Q: The target is a portion of the DNA translocase FtsK from Alcaligenaceae: MGDPDDEPYQLAVNVVLENKVASISAIQRHLAIGYNQAARHLERMERDGIVSAMEPNGHREILWANAPA

The starting binder is a nanobody, numbered sequentially along its chain: QVQLVESGGGLVQAGDSLRLSCAASGRISSRYNMAWFRQAPGKEREFVAAIHWRVGLTYYADSVRGRFTISKDNAKNTVNLRMNSLKSEDTAIYYCAAVDVKVPVPSIRASTVDYWGQGTQVTVSS

Predicted structure:
């Protein structure tokens, strides 16, 4: 668990890793948050190395894998 | 620049536990994830575990999942590996490693490491 001030970001990271999806719309749906907030989470994940920069084909790779169960 | 020094290795019996520590000299920046590798005699270095330095996400090789726990202490600038239920096949030199965060975690291998420690020997006798 991270810093309580980072809880919304940690939830977004969990969405990306658990669902294996690095898209704004997936984060919006799972967390019921706005487009700009979801976009900011993905940009931060890029800076943190959790997802890649957007590739020319419009996709982002997921650079981290979930911890095992 | 990051300099890595491992400690905590030794001779133990099968079933024992051991805790390795990796002290970093200098600031581990958000550019790096931290990992443990090991090298058994006559084998290549193999990935053991990784931890995301900023977020604390963990990832384990199948051979150690459930027995080993990687952890970090950002204030002490250390990365630790707690090894439980040790087996003879865990005998190896264990290396602390720093890997660029842009390397996908499932693709981490020895050639992707930017900084290595000197290693610490773990010997598990039956």
């Amino acid at each position: 668990m991270g810093d309580p001030d980072d809880e919304p970001y940690q939830l977004a990271v969990n969405v990306v890793l658990e669902n294996k999806v690095a898209s704004i719309s997936a984060i919006q749906r799972h967390l019921a948050i706005g487009y700009n907030q979801a976009a900011r989470h993905l940009e931060r994940m890029e800076r943190d190395g959790i997802v890649s920069a957007m590739e020319p084909n419009g996709h982002r790779e997921i650079l981290w894998a979930n911890a095992p169960a | 620049q990051v300099q890595l020094v491992e400690s905590g290795g030794g001779l133990v019996q099968a079933g024992d536990s051991l805790r390795l520590s990796c002290a970093a000299s200098g600031r581990i920046s958000s550019r790096y994830n931290m990992a443990w590798f090991r090298q058994a005699p006559g084998k290549e270095r193999e990935f053991v575990a990784a931890i995301h330095w900023r977020v604390g996400l963990t990832y384990y090789a199948d051979s150690v999942r459930g027995r080993f726990t990687i952890s970090k202490d950002n204030a002490k600038n250390t990365v630790n590996l707690r090894m439980n239920s040790l087996k003879s096949e865990d005998t190896a030199i264990y290396y602390c490693a720093a890997v660029d965060v842009k390397v996908p975690v499932p693709s981490i291998r020895a050639s992707t490491v930017d900084y290595w420690g000197q290693g610490t020997q773990v010997t598990v006798s039956s």

How does it sit on the target?

A: Its CDR2 meets the target's helical residues L17 and D48 and nearby I50. CDR3 runs alongside the target loop at L63 and W64, while the framework touches that loop's P68. Side chains from all three CDRs gather around W64. Every structure and binding effect here is a computed estimate, not a measurement.

Q: The binder's L57, in CDR2, rests against target L17, I50 and W64. Is L57V a predicted upgrade for binding?

A: No, it's a predicted downgrade, and the mutant has no reliable placement on the target. Valine is one carbon shorter and may not reach across this hydrophobic patch.

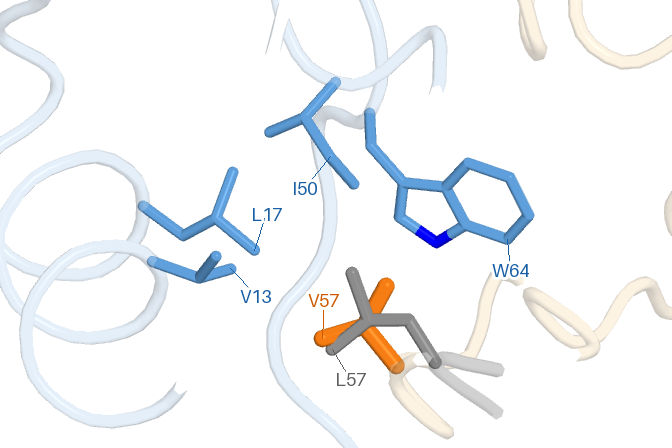
L57V beside target V13, L17, I50 and W64, with the old side chain in gray, the new one in orange and target residues in blue. Only one of the repeated predictions is pictured each time, with dashes for its possible hydrogen bonds; the text counts only contacts that most of the models share.

Q: Could L57M, at the same patch, boost predicted binding?

A: No, it is predicted to reduce binding, and again no convincing pose emerges. Methionine has the reach, but its flexible, unbranched chain may fill the space less snugly.

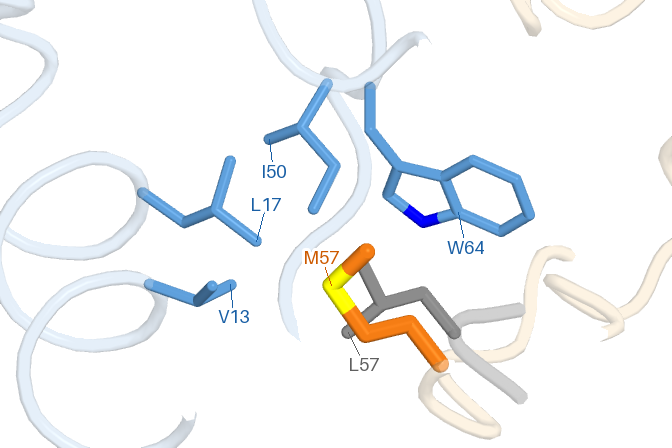
L57M with target V13, L17, I50 and W64.

Q: The binder's Y59, also in CDR2, touches target A65. What's your best estimate of whether Y59V strengthens, weakens or preserves binding?

A: Strengthens, by this estimate, making it the best design so far. V59 meets target A67 instead. The binder's F47 and I108 gain contact with target P68, and its P106 with A65. Removing the bulky ring plausibly lets the target loop settle closer.

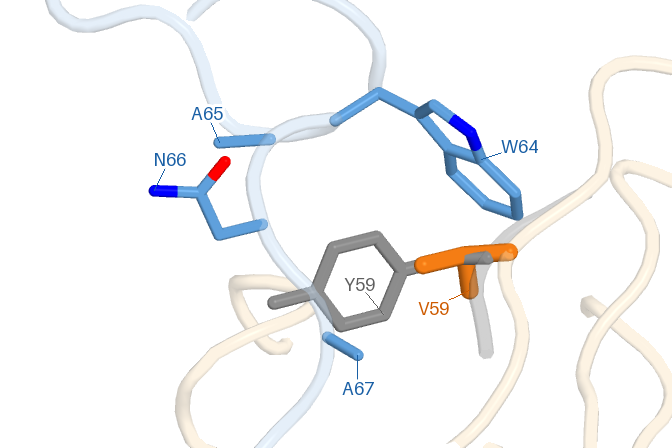
Y59V with target W64, A65, N66 and A67.

Q: In CDR3, P104 lies against target L63. After adding P104R, how well is this binder expected to bind?

A: Probably less well than before, by the prediction, so proline stays. Arginine still touches L63, and the contacts don't explain the drop. A long, charged side chain may simply suit that leucine poorly.

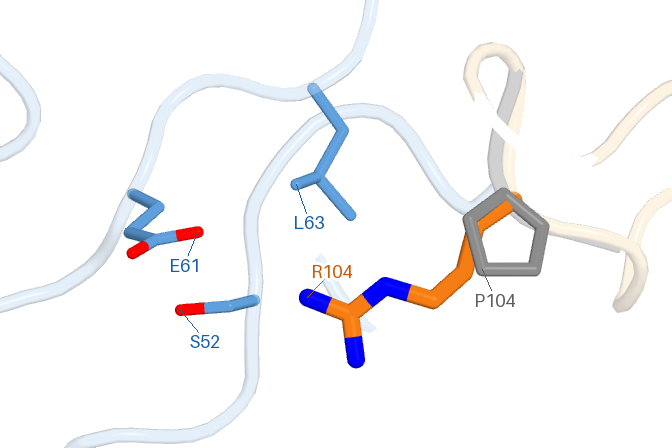
P104R near target S52, E61 and L63, with the old binder laid onto the new pose.

Q: The binder's N33, in CDR1, leans on target W64. Is N33T an upgrade over the best design so far?

A: Yes, it's a predicted upgrade, and it joins Y59V. The partner is still W64, but threonine's methyl group may suit the indole ring better than a polar amide does.

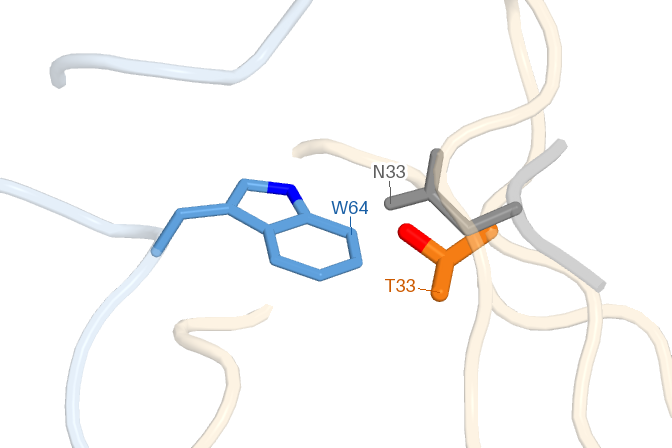
N33T with target W64.

Q: Could P106E boost predicted binding? That CDR3 proline touches target A65.

A: No, binding is expected to stay level, so it isn't kept. Glutamate touches target N66 and forms a backbone-to-backbone hydrogen bond with it, while binder H52 picks up target I50. However, binder I108 loses target P68, so gains and losses may cancel.

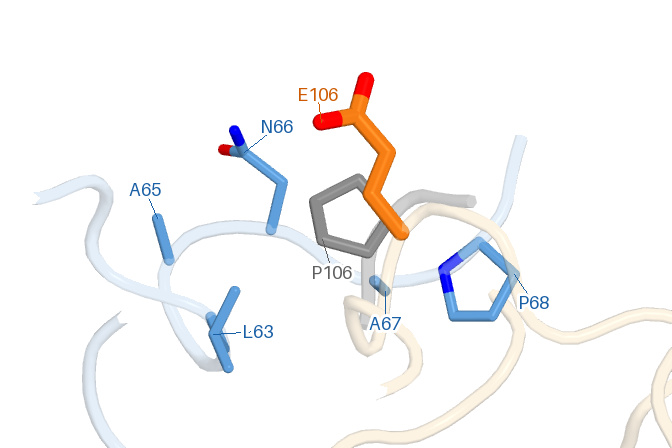
P106E beside the target loop from L63 to P68.

Q: Binder L57 still meets target L17, I50 and W64. Would you estimate that L57I strengthens, weakens or preserves binding?

A: Strengthens, by this estimate, and it is carried forward. Isoleucine keeps all three partners. Binder A50 now touches target W64, and binder P106 shifts from target A65 to N66. Since valine and methionine both fare worse than leucine, the patch seems to favor branching combined with enough length.

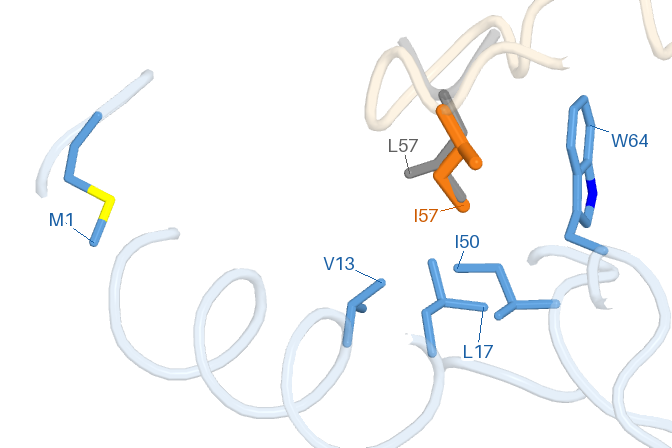
L57I with target V13, L17, I50 and W64.

Q: With the binder's P106 now against target N66, how well is this design expected to bind after P106E?

A: Probably about as well as before, as modelled, so proline remains. Glutamate makes the backbone bond and a further hydrogen bond to N66. Again binder H52 gains target I50 and binder I108 loses target P68. Extra hydrogen bonds need not help, since exposed polar groups already bond with water.

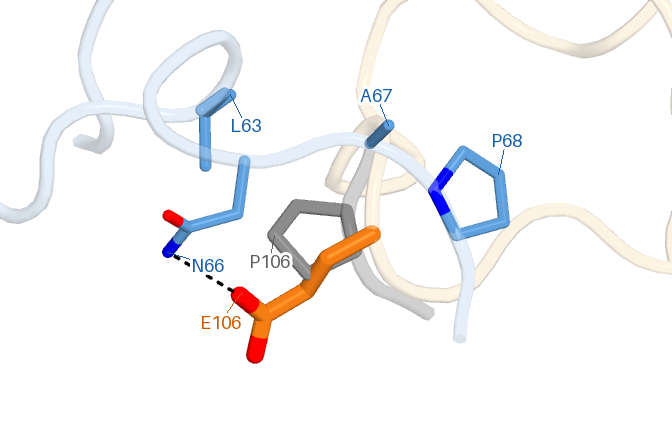
P106E with target L63, N66, A67 and P68.

Q: The binder's V101, in CDR3, touches target G49. Is V101I an upgrade?

A: No, it's predicted to be a sideways move and isn't adopted. Isoleucine touches target D48 instead, apparently trading one contact for another.

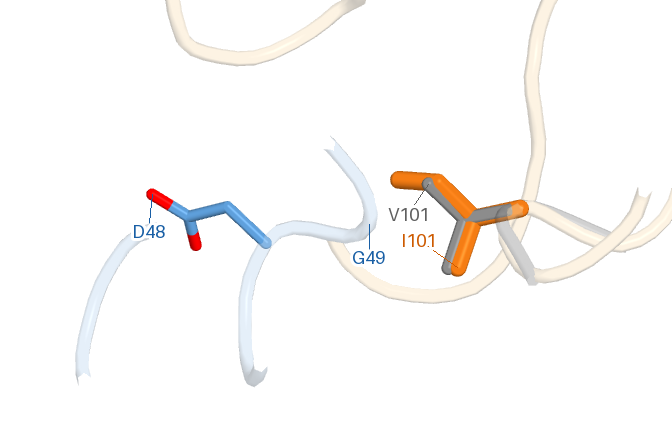
V101I with target D48 and G49.

Q: The binder's S107, in CDR3, has no lasting contact with the target. Could S107L boost predicted binding?

A: No, computed binding stays level, and serine is retained. Leucine finds no steady partner either, so its hydrophobic surface presumably has nothing on the target to cover.

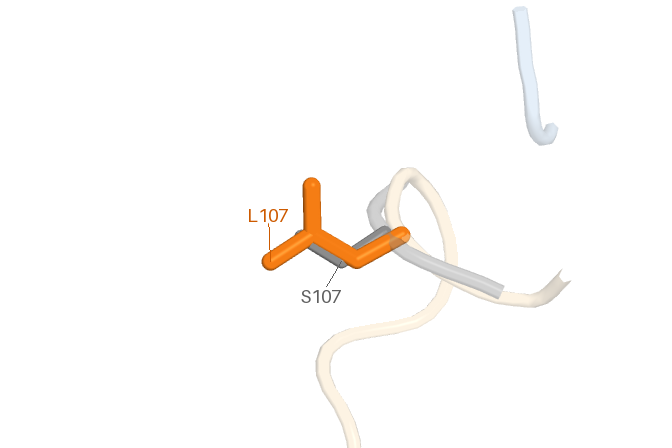
S107L, with no target residue near enough to draw.

Q: The binder's H52 hydrogen-bonds to the backbone of target D48 and touches D48 and W64. Its V55 meets target Y9 and I50, and its P106 meets N66. What's your estimate for H52R+V55A+P106R: stronger, weaker or unchanged?

A: Much weaker, by this estimate, with no dependable pose, so the mutant is dropped. Arginine might crowd the space between D48 and W64, and alanine offers less hydrophobic cover, but no single substitution can be blamed.

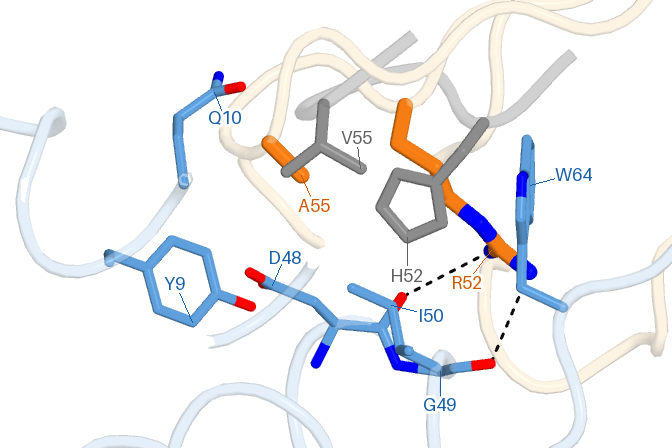
H52R and V55A with target Y9, D48, I50 and W64.

Q: After P106A alone, replacing the proline beside target N66, how well is this binder expected to bind?

A: Probably about as well as before, by the prediction, so it isn't kept. Like glutamate, alanine bonds backbone to backbone with N66 while binder I108 loses target P68. That bond therefore needs no particular side chain, and may reflect the backbone NH that proline lacks.

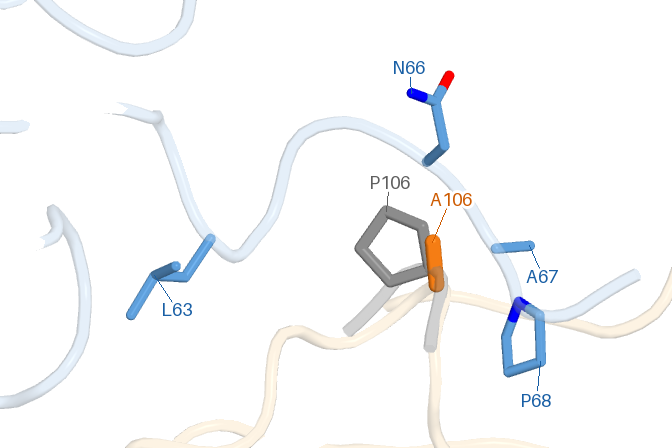
P106A with target L63, N66, A67 and P68.

Q: The binder's T33 and A50 both touch target W64. Its V105 shares a backbone hydrogen bond with target L63 and contacts L63, W64 and P68. Is T33Y+A50Y+V105N an upgrade?

A: No, it's a large predicted downgrade and is set aside. The binder has no clear placement. Two added rings could crowd W64, and asparagine makes a hydrophobic contact polar, though this mutant can't separate those effects.

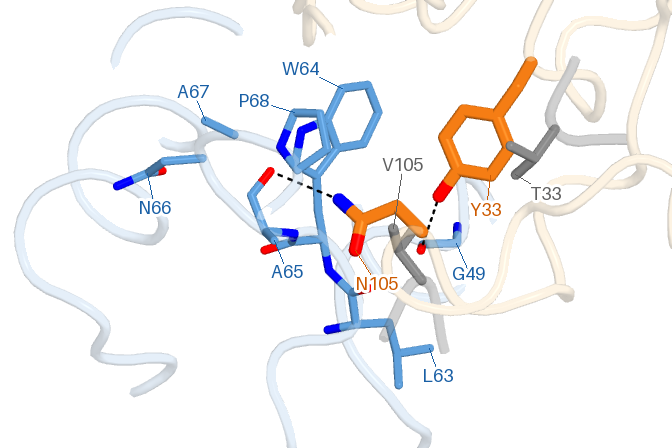
V105N and T33Y near target L63, W64 and P68.

Q: The binder's S30, in CDR1, has no steady target contact. Its H52 still engages target D48 and W64, its V101 touches G49, and its P106 touches N66. Could S30G+H52N+V101I+P106E boost predicted binding?

A: Yes, it is predicted to boost binding, and all four are carried forward. G30 just grazes target R47. N52 keeps the hydrogen bond to D48's backbone and the W64 contact, I101 spans D48 and G49, and E106 bonds to N66's backbone.

Binder R54 now lies against target D48 and is no longer close to target R44, perhaps easing repulsion between positive charges. Binder A50 loses target W64, and binder K102 loses a hydrogen bond to the backbone of target E46. V101I and P106E are each neutral alone, which suggests a role for S30G, H52N or the combination.

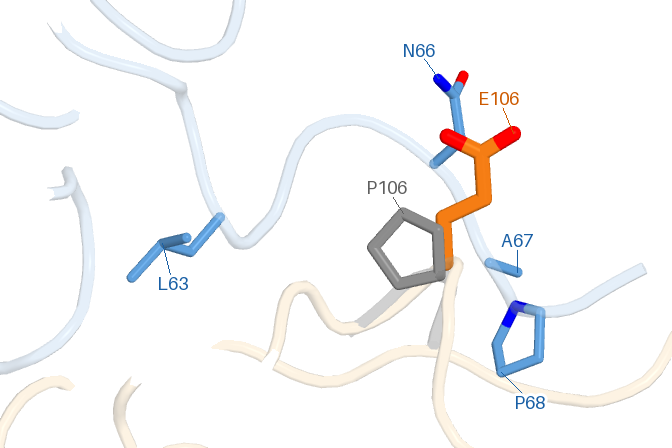
P106E, one of this mutant's substitutions, with target L63, N66, A67 and P68.

Q: Now binder V55 touches target D48 and I50, and binder V59 touches W64 and A67. The binder's P104 meets target E61 and L63, and its E106 bonds to N66. Would you estimate that V55Y+V59Y+P104M+E106L strengthens, weakens or preserves binding?

A: Weakens it greatly, by this estimate, leaving no trustworthy pose, so none is kept. Restoring tyrosine at 59 undoes an earlier predicted gain, and another at 55 may crowd the interface, but their separate effects are unknown.

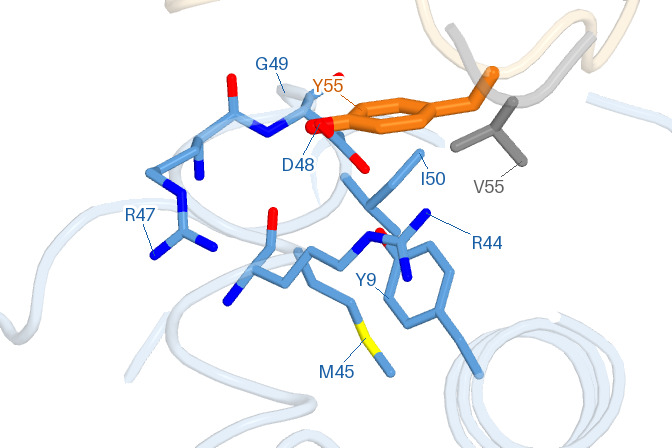
V55Y near target Y9, D48 and I50, with the mutant laid onto the earlier design's pose.

Q: After P104A alone, changing the proline against target E61 and L63, how well is this binder expected to bind?

A: Probably about as well as before, as modelled, so the best design so far stands. Alanine keeps L63 and gives up E61. Given arginine's poorer showing, a small nonpolar side chain seems sufficient here.

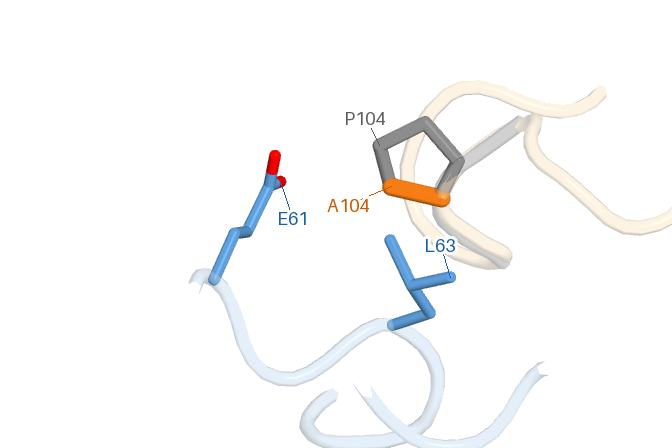
P104A with target E61 and L63.

Q: Binder V59 touches target W64 and A67, binder P104 touches E61 and L63, and A110 in CDR3 has no steady partner. Is V59L+P104A+A110P an upgrade?

A: Yes, it's a predicted upgrade, and all three stay. L59 adds target N66 to its partners, A104 keeps L63, and P110 remains without steady contact. Binder A50 regains target W64, while binder V105 stops pressing against target L63 and P68. Leucine may fill more space without tyrosine's bulk, and proline may stiffen CDR3, but neither is tested alone.

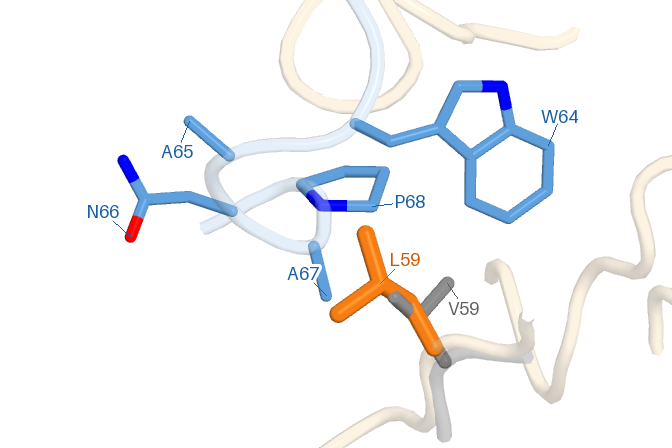
V59L beside the target loop from W64 to P68.

Q: The binder's A50, in CDR2, is back against target W64. Could A50Y boost predicted binding?

A: No, it is predicted to reduce binding sharply, and no credible pose remains. Alanine stays, as there seems to be little room for a ring beside W64. This substitution might also be enough to explain the result for T33Y+A50Y+V105N.

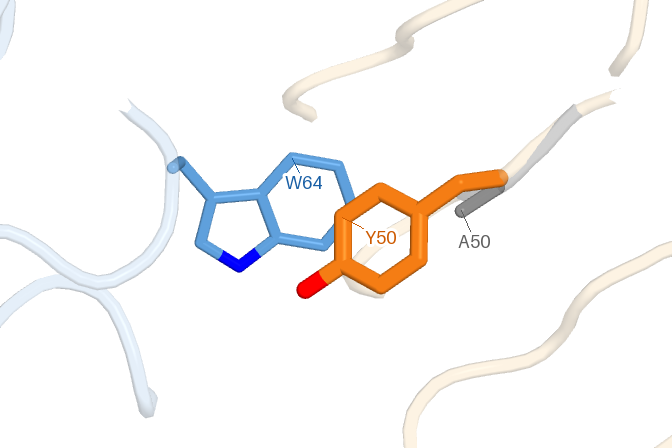
A50Y with target W64, the mutant laid onto the earlier design's pose.

Q: Which design comes out best overall?

A: The one carrying S30G+N33T+H52N+L57I+Y59L+V101I+P104A+P106E+A110P. It is predicted to bind far better than the start, with a confidently modelled interface: QVQLVESGGGLVQAGDSLRLSCAASGRISGRYTMAWFRQAPGKEREFVAAINWRVGITLYADSVRGRFTISKDNAKNTVNLRMNSLKSEDTAIYYCAAVDIKVAVESIRPSTVDYWGQGTQVTVSS

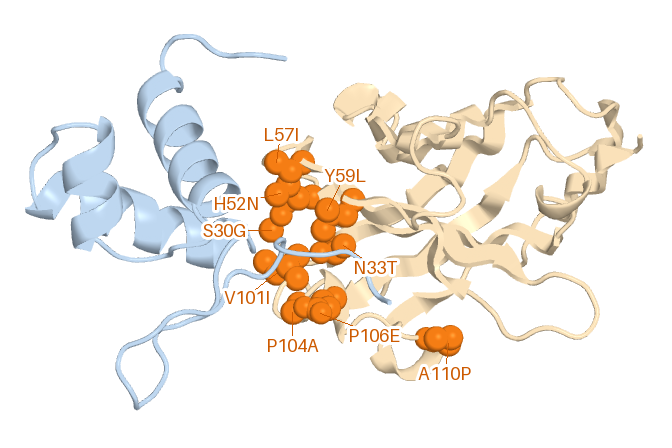
The final complex, with the target in pale blue, the binder in pale orange and side chains that differ from the start as orange spheres.

Q: What does this target want from a binder?

A: The predictions favor a close fit around target W64, supplied by binder T33, A50, N52, I57, L59 and V105. They favor threonine at 33, a small residue at 50, isoleucine at 57 against target L17 and I50, and a branched aliphatic residue at 59.

At target D48, the favored design has a hydrogen bond from binder N52 and a salt bridge from R54, with V55 and I101 in contact alongside. Binder V105 and E106 pair with the backbone of target L63 and N66, and framework F47 covers target P68. Position 106 tolerates proline, alanine or glutamate, while 104 suits proline or alanine.

The predictions argue against tyrosine at 50 or 59, valine or methionine at 57, and arginine at 104. They show no benefit from a larger hydrophobic side chain at 107, where the target offers no steady contact.